Q: What is the target, and what are the starting sequences?

A: The target is adenosine kinase from Thripinae, a group of thrips, or possibly one domain of it.

Q: Here is the target: MEGEDDQPLLAAFGNPLWDICIHLADDKVLSEFGLADDSSQEVTAAEYESLLKAVGRYACVSYPSQACPGGSALNSLRVFQWLHGRQNGTVFFGSVGKDETSKKLLEQVSRDGVDGRFKVQPSLTGSAICLIHGHLRTLVAHLGAANVYCKDDLTNEDKRVIERVKLVYIENFFFTHSQDVIWDVVKLCKTHGVGIVVNLSGAYLFTDHATVIEALVKCANIVIGNETEFMALSKLYECKNMELPVIAGIISKEGVQNPPCMQVGEGKSVSLENLRSLEKVVVVTRGPKPVLCAYQSELRLSMPILKPRNIKDTTGAGDAFVAGFLKGLVECLDIRDCIALGCYASTEIIQQVGCRPPHHNPMKVEDIKAMYSQEMKK

And the starting 69-residue minibinder: GKEELFEEFLQRMKDYIGDDELAEELLEQFKVFLEQEDPDGDATDEEIMQMFEKFFSNFKNLREILGSV

Predicted starting complex, target first:
């Protein structure tokens, strides 16, 4: 009899979205809705619904349409579950609406093995559609309910789950609209020795949220982001004219601080052994260029990306990297192997359209490690 | 011949969609697809039927994806 106390290893907070991808036979729908080719914009709920009703007539039926759960953190947890191969490895916190979209999203998230703790809000479930015409992609989104998550939405039962996980993964996409919730979560993590992983999420967030993002980064055991995100963060460190590897080292030099709501000296060191001695770990993804990793004030690793044979879609590459990296962390692998798992997951995901769990089983961890060891000798 | 096959395809689409104008537009899209996949006109009736089954499956999938509207 399987036990019902399947304690998750990883908790995350994010913006659940329903992602749709449709090829257009005719781009007239774009002009009818005032949408520019190769653009991205957020629209009202009414505008989004009207677009969805209209788009079917313009779709190129020769190409299969796709729909799946989306949102960066949720993508990462779904890929994590694929790598994990068992149910209940992860728990996800976020908000949805009371609509048909949320029913489809919840069903698929459950099938992917993620324990979704979704709060139902008055707004429509967030959704994004990618309209493809030729080589151009037009993204239209309505974020709706995903932007709403209040302190009272996080129950005492939720907190008991969070205090027992190995890691909490926080994306700034969520933090910037629900700061008070995240500060409560950070305090809980510090109280119980739960590791804190922060994704910088988007360089554009620094325009209006730089100071609060820096405060969260100061509390984190691990900070993950891409080149442009770390360059944006670096402006708070007065790193003029420095190269990214040096910037990563400087950021890693910071101690791990308590949040504003805790006294100096309160809290516990992180419980995960593979993190305890490293203090702050900085991981910089760079698309096809090697992943940089800094800890203890210096650049420690530069890990090449293995080239896939067939790149189809680089969407979700970062989310997949995070999934593999976090999978390695909760398994107490050293940082090098965590990065190898991240690169493996990213490579697998870009060989398909969208960020969804592959149908095939992942390679075993030992085989992934061996593959990267052989590639590093070349 | 092919005319009888297309009439069958149209009727199947009408039965599924419930909108005759949309079904007719979809058949025209299929004919364009068929010309692209078989430019020389060498496909057998069986091959054309297989192409239609894939095409119609894609359409059903599209309707399911958009059906939350």
């Amino acid at each position: 009899m399987e036990g019902e106390d399947d304690q998750p290893l990883l908790a995350a907070f994010g913006n659940p979205l329903w992602d749709i991808c449709i090829h257009l036979a005719d781009d007239k729908v774009l002009s009818e809705f005032g949408l520019a080719d190769d653009s991205s914009q957020e629209v009202t709920a009414a505008e989004y619904e009207s677009l969805l009703k209209a788009v079917g007539r313009y779709a190129c039926v020769s190409y299969p349409s796709q729909a799946c759960p989306g949102g960066s953190a949720l993508n990462s947890l779904r890929v994590f579950q694929w790598l994990h191969g068992r149910q209940n490895g992860t728990v996800f916190f976020g908000s949805v609406g009371k609509d048909e979209t949320s029913k489809k999203l919840l069903e698929q998230v459950s099938r992917d093995g993620v324990d979704g703790r979704f709060k139902v809000q008055p707004s429509l479930t967030g959704s994004a559609i990618c309209l493809i015409h030729g080589h151009l992609r037009t993204l239209v989104a309505h974020l709706g309910a995903a932007n709403v998550y209040c302190k009272d939405d996080l129950t005492n039962e939720d907190k008991r789950v969070i205090e027992r996980v190995k890691l909490v993964y926080i994306e700034n996409f969520f933090f910037t609209h629900s700061q008070d919730v995240i500060w409560d979560v950070v305090k809980l993590c510090k109280t119980h020795g739960v590791g804190i992983v922060v994704n910088l999420s988007g360089a554009y967030l620094f325009t209006d949220h730089a100071t609060v993002i820096e405060a969260l980064v100061k509390c984190a055991n691990i900070v993950i982001g891409n080149e442009t995100e770390f360059m944006a963060l670096s402006k708070l460190y007065e790193c003029k004219n420095m190269e990214l590897p040096v910037i990563a080292g400087i950021i890693s030099k910071e101690g791990v601080q308590n949040p504003p709501c805790m006294q100096v000296g309160e809290g516990k060191s992180v419980s995960l052994e593979n993190l305890r001695s490293l203090e702050k770990v900085v991981v910089v993804t760079r698309g096809p260029k090697p992943v940089l990793c800094a800890y203890q004030s210096e650049l420690r690793l530069s890990m090449p990306i293995l080239k896939p044979r067939n790149i189809k879609d680089t969407t979700g590459a970062g989310d997949a990297f995070v999934a593999g990296f976090l999978k390695g962390l909760v398994e107490c692998l050293d940082i090098r192997d965590c990065i190898a798992l991240g690169c493996y997951a990213s490579t697998e995901i870009i060989q398909q359209v969208g960020c969804r769990p592959p149908h095939h089983n992942p390679m075993k961890v030992e085989d992934i490690k061996a593959m990267y060891s052989q590639e590093m000798k070349k | 011949g092919k005319e009888e096959l297309f009439e069958e395809f149209l009727q199947r689409m009408k039965d599924y969609i419930g909108d005759d104008e949309l079904a007719e537009e979809l058949l025209e899209q299929f004919k364009v697809f068929l010309e692209q996949e078989d430019p020389d006109g060498d496909a057998t009736d069986e091959e054309i039927m297989q192409m239609f089954e894939k095409f119609f499956s894609n359409f059903k999938n599209l309707r399911e994806i958009l059906g939350s509207v």

Where is the site?

A: It centres on the target's loop from Ala59 to Ser65, with strand residues Ile20, Ile22, Gln66 and Ala67 and helical residues Leu52, Val55, Gly56, Arg57 and Lys104. The binder faces it with helices 2 and 3. All structures and binding effects here are model predictions, so experiments might disagree.

Q: What does p.Leu22Phe+p.Phe33Tyr do to the binder?

A: Predicted affinity rises sharply. In helix 2, Leu22 has no stable contact, whereas Phe22 lies against target Arg57, plausibly because aromatic rings suit arginine's flat, charged end. Tyr33 keeps Phe33's contact with target Ser62. Neither mutation can be credited alone, and both pass into the parent, the best design so far.

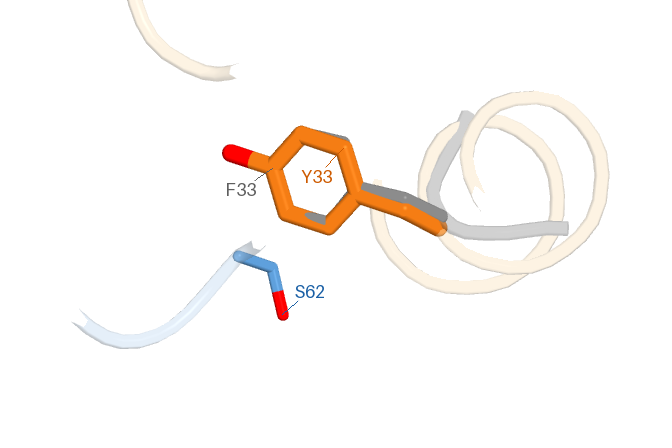
The mutation p.Phe33Tyr beside target Ser62, with the old side chain gray, the new one orange and the target blue. Dashes in these pictures mark polar contacts in a single prediction; the discussion ignores those that don't recur across predictions.

Q: And p.Glu4Ala+p.Ile65Glu?

A: It is expected to hurt. Position 4, in helix 1, makes no lasting contact either way. In helix 3, Ile65 rests on target Ile20, Ser65, Gln66 and Ala67. Glu65 hydrogen-bonds to Ser65 but leaves Ile20, and binder Asn61 loses its bond to the Ser65 backbone. Charge probably suits this partly greasy patch poorly.

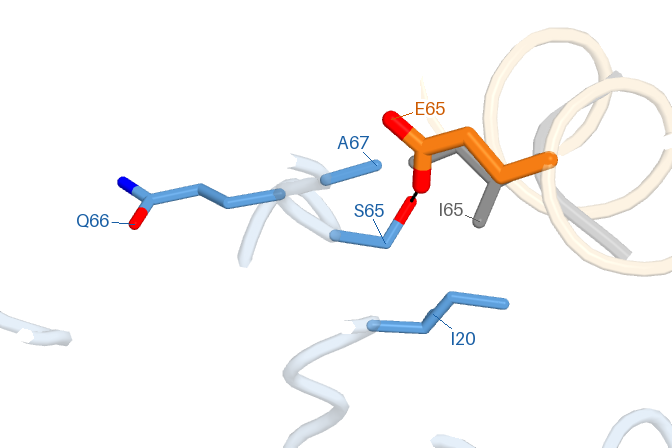
The mutation p.Ile65Glu with target Ile20, Ser65, Gln66 and Ala67.

Q: What about p.Glu21Asp+p.Ile65Glu?

A: Predicted affinity falls. Either acid at position 21, in helix 2, only grazes target Arg57. Glu65 retains just target Ala67, and binder Asn61's bond disappears again, pointing to the shared mutation as the likely cause.

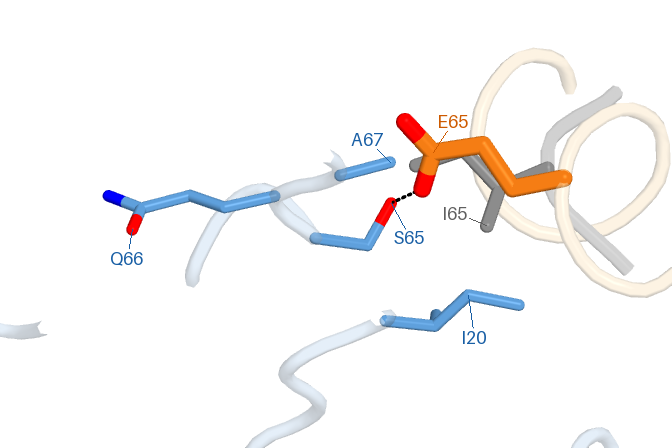
The mutation p.Ile65Glu near target Ile20, Ser65, Gln66 and Ala67.

Q: How does p.Ile48Val+p.Arg63Met fare?

A: Predicted affinity is essentially unchanged, so the parent stays. Neither helix 3 position holds the target before or after, although binder Asn58 loses its hydrogen bond to the backbone of target Ser62.

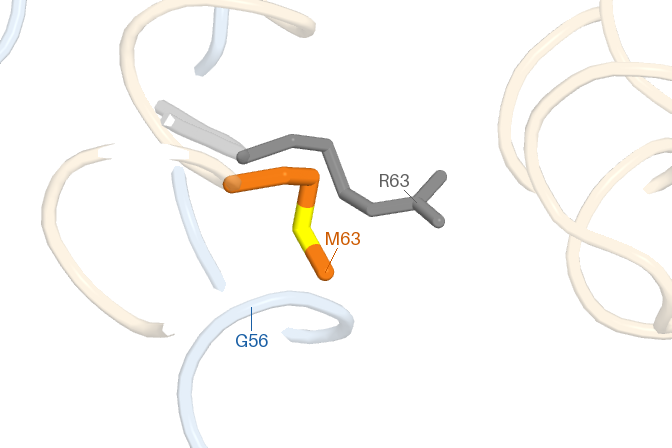
The mutation p.Arg63Met with target Gly56.

Q: And p.Asp19Met+p.Phe22Leu?

A: This is expected to be a much weaker binder. Asp19, in a binder loop, forms a salt bridge with target Arg57, which uncharged methionine cannot do. Restoring Leu22 also removes the ring from that arginine, and binder Gln29 loses its bond to the backbone of target Ala59.

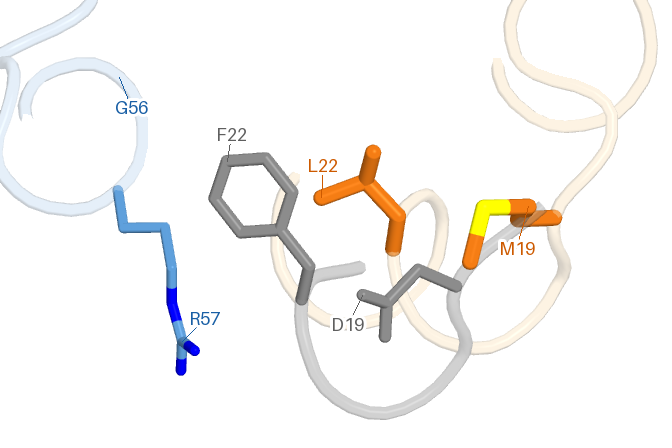
The mutations p.Asp19Met and p.Phe22Leu with target Gly56 and Arg57.

Q: What follows from p.Phe22Glu+p.Tyr33Val?

A: Predicted affinity falls steeply. Despite its opposite charge, Glu22 does not take over the ring's contact with target Arg57, and the smaller Val33 hardly reaches target Ser62. Binder Asp19's salt bridge and Gln29's bonds to the backbone of target Ala59 and Val61 vanish too, suggesting that helix 2 loses its seating.

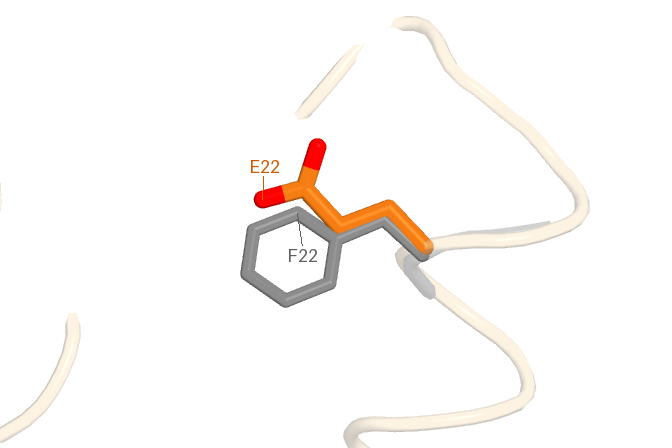
The mutation p.Phe22Glu, with the old binder overlaid on the new pose and no target residue close enough to draw.

Q: And p.Phe22Asn+p.Leu66Ser?

A: The pair is expected to hurt badly. In the parent, Phe22 covers target Arg57, and Leu66, in helix 3, meets target Ile22 and Val55. Small polar replacements probably fill neither space, but no reliable pose emerges to show new contacts.

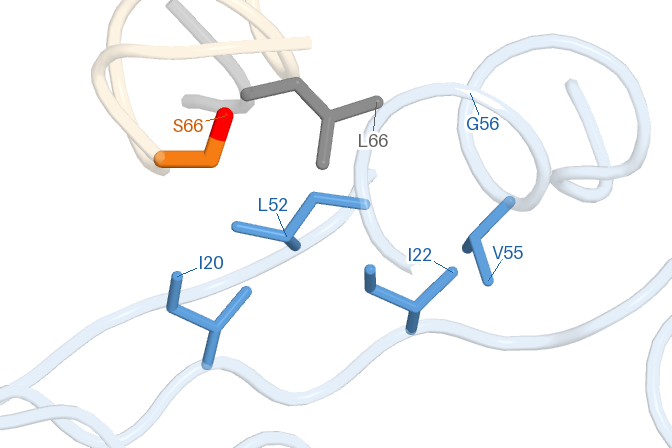
The mutation p.Leu66Ser with target Ile20, Ile22, Leu52, Val55 and Gly56.

Q: What does p.Glu25Asn+p.Ser68Tyr do?

A: The design is expected to be a weaker binder. Neutral Asn25, in helix 2, gives up Glu25's salt bridge with target Arg57. At the end of helix 3, Ser68 touches target Lys104 and hydrogen-bonds through its backbone to target Thr101. Tyr68 instead lies against target Leu52, Lys53 and Gly56, bonding to the Leu52 and Lys53 backbone. These gains apparently fail to cover the losses.

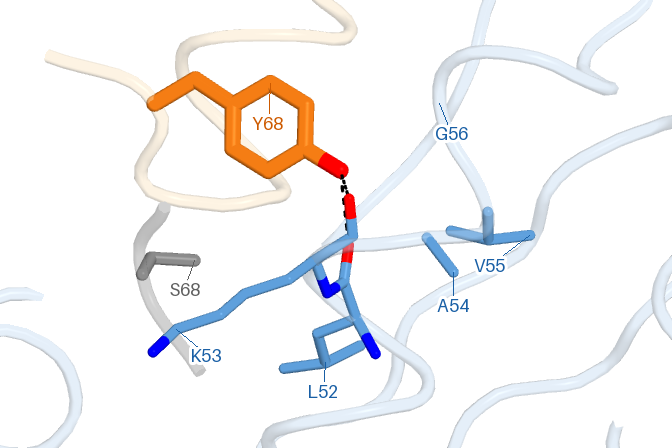
The mutation p.Ser68Tyr with target residues Leu52 through Gly56, the old binder overlaid on the new pose.

Q: And p.Asn58Met+p.Leu66Val?

A: Predicted affinity falls. Asn58, in helix 3, hydrogen-bonds to the backbone of target Val61 and Ser62 and rests against Val61 and Pro64. Methionine lacks the amide and merely touches Ser62. The shorter Val66 keeps target Ile22 but loses Val55, and binder Gln29 stops packing against target Val61.

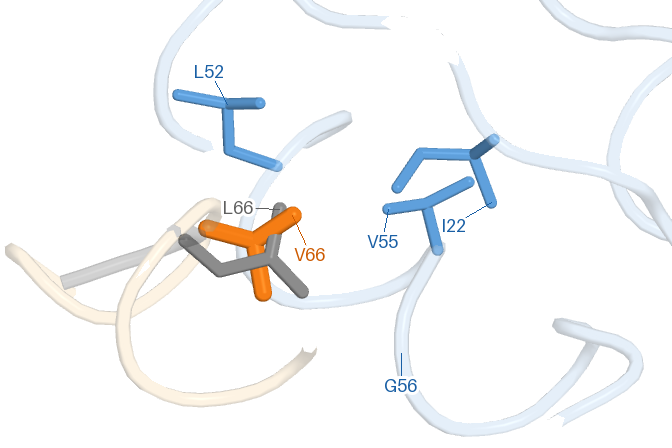
The mutation p.Leu66Val with target Ile22, Leu52, Val55 and Gly56.

Q: How about p.Tyr33Ser+p.Asn58Ile?

A: Expect a far weaker binder, with no dependable pose. Serine removes the ring beside target Ser62, and isoleucine's side chain cannot reproduce Asn58's hydrogen bonds, so both changes plausibly loosen the hold on the target loop.

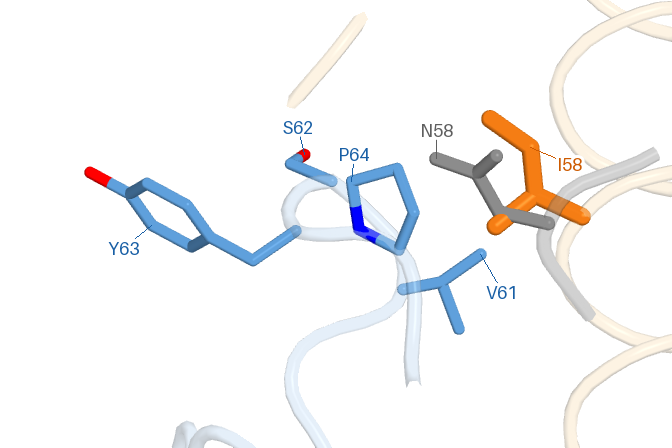
The mutation p.Asn58Ile with target Val61, Ser62, Tyr63 and Pro64.

Q: And p.Leu26Ala+p.Ile65Met?

A: Predicted affinity drops a long way. Leu26, in helix 2, contacts target Val61, while the small Ala26 does not. Met65 keeps target Ser65, Gln66 and Ala67 but misses Ile20, and binder Leu66 loses target Ile22. Being hydrophobic may not be enough without the right shape.

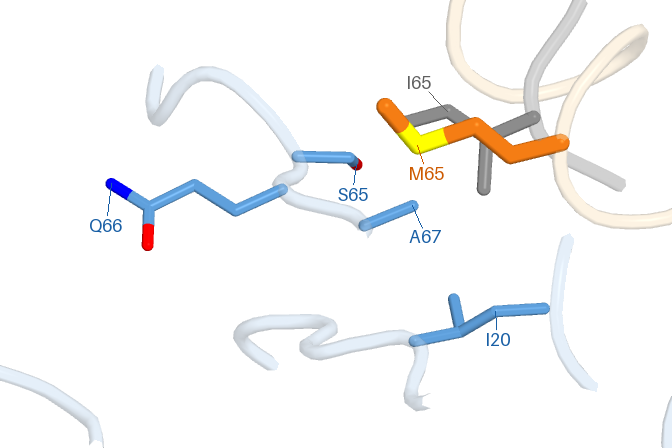
The mutation p.Ile65Met with target Ile20, Ser65, Gln66 and Ala67.

Q: What happens with p.Phe6Asn+p.Ile65Gln?

A: It is expected to hurt severely, and the pose is too uncertain to read. Gln65 puts a polar group where isoleucine meets target Ile20. Phe6, in helix 1, has no steady contact with the target but may support the binder's fold.

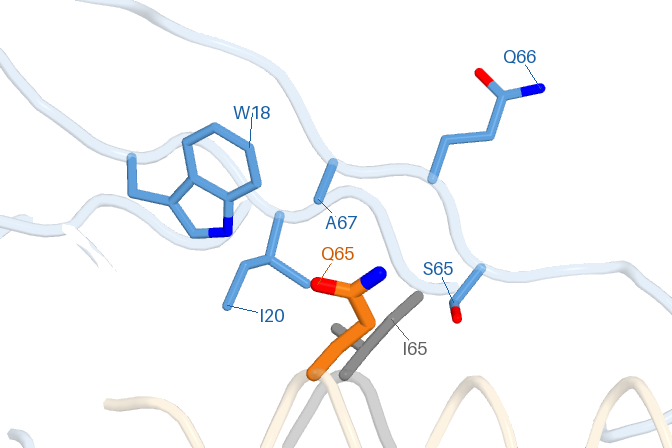
The mutation p.Ile65Gln with target Trp18, Ile20, Ser65, Gln66 and Ala67.

Q: And p.Phe55Asp+p.Asn61Gln?

A: Predicted affinity falls. In helix 3, Asp55 still touches target Val61, and Gln61 keeps Asn61's bond to the backbone of target Ser65. Only binder Gln29's packing against Val61 is lost, so contacts explain little. A charge is probably a poorer neighbour for valine than a ring is.

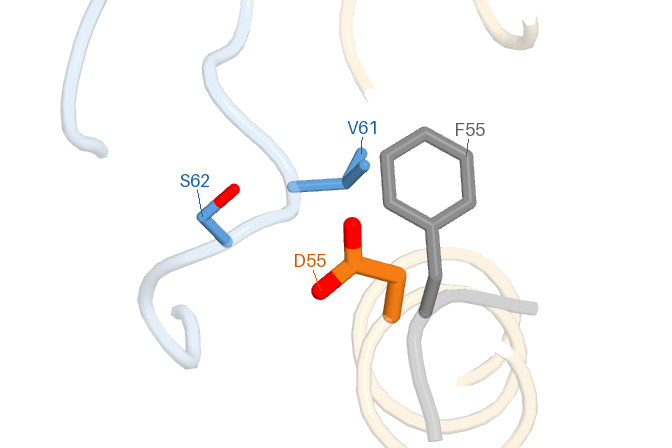
The mutation p.Phe55Asp with target Val61 and Ser62.

Q: What of p.Ile65Leu+p.Leu66Ala?

A: This is expected to be a much weaker binder, and it cannot be placed reliably. Leucine shifts the branch point of the side chain facing target Ile20, while alanine probably falls short of target Ile22 and Val55. Either could be responsible.

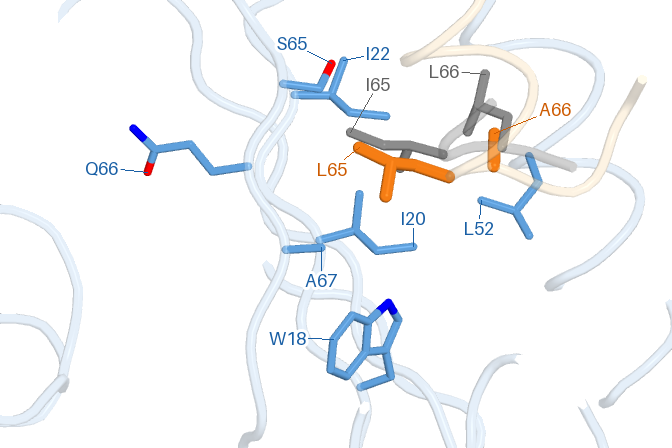
The mutations p.Ile65Leu and p.Leu66Ala with target Trp18, Ile20, Ile22, Leu52, Ser65, Gln66 and Ala67.

Q: And p.Glu21Asp+p.Phe59Leu?

A: The pair is expected to help, and this design becomes the parent. Asp21 loses Glu21's faint contact with target Arg57. Leu59, in helix 3, rests on target Val61 as Phe59 does. Binder Phe55 gains target Ser62 and Glu64 gains a backbone bond to target Lys104, although Gln29 stops packing against Val61. The smaller leucine may let the helix settle, but its effect is not isolated.

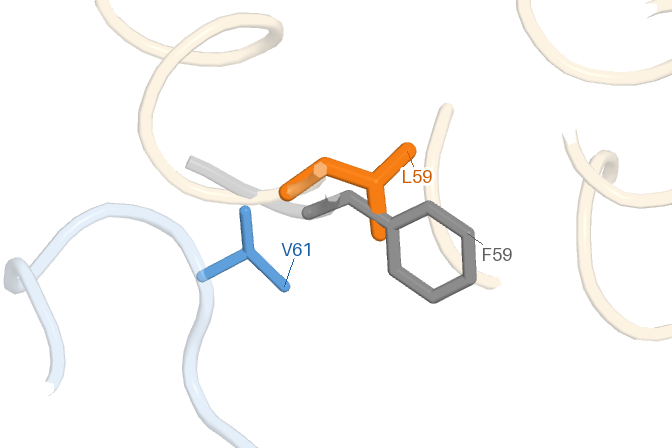
The mutation p.Phe59Leu with target Val61.

Q: How does p.Leu59Arg+p.Asn61Gln fare?

A: Predicted affinity falls sharply. Arg59 still touches target Val61 and adds a bond to the backbone of target Gly56, while Gln61 preserves the bond to target Ser65. However, binder Gln29 loses its bonds to target Ala59 and Val61. The long, charged arginine may disturb a spot suited to hydrophobic side chains.

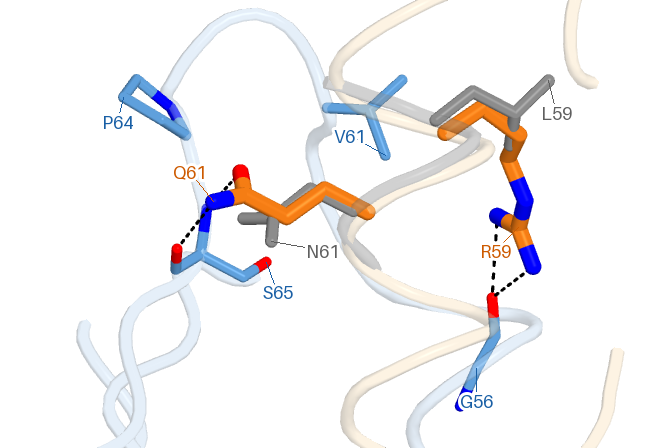
The mutations p.Leu59Arg and p.Asn61Gln with target Gly56, Val61, Pro64 and Ser65.

Q: Which design is best overall?

A: The one carrying p.Glu21Asp+p.Leu22Phe+p.Phe33Tyr+p.Phe59Leu. It is expected to be a much stronger binder than the start, and its interface is modelled with confidence.

Its sequence is: GKEELFEEFLQRMKDYIGDDDFAEELLEQFKVYLEQEDPDGDATDEEIMQMFEKFFSNLKNLREILGSV

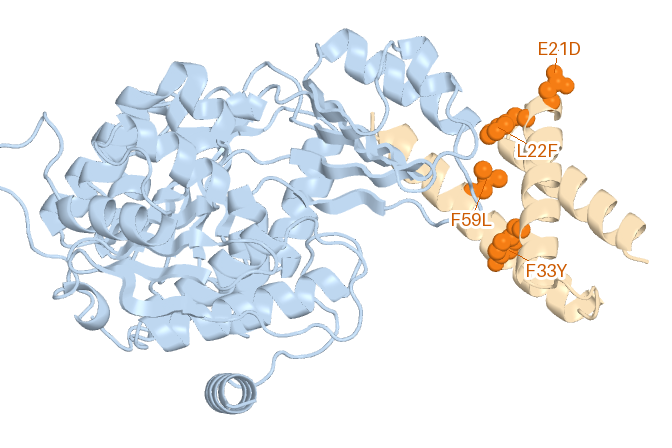
The final complex, with the target pale blue, the binder pale orange and side chains that differ from the start as orange spheres.

Q: What does this target want from a binder?

A: The predictions favor amides at binder Gln29, Asn58 and Asn61 to hydrogen-bond with the target loop's backbone. They favor hydrophobic Leu26, Phe55 and Leu59 around target Val61, and an aromatic ring at binder position 33 beside target Ser62. Target Arg57 appears to suit binder Phe22, with the acids Asp19 and Glu25 nearby. Binder Leu62, Ile65 and Leu66 cover the greasy patch of target Ile20, Ile22 and Val55.

They disfavor charge at binder positions 55, 59 and 65, smaller side chains at 22, 26, 33 and 66, and hydrophobic replacements for Asn58. Every design that replaces Ile65 is predicted to bind more weakly. Since the mutations all come in pairs, each single-position preference remains an inference.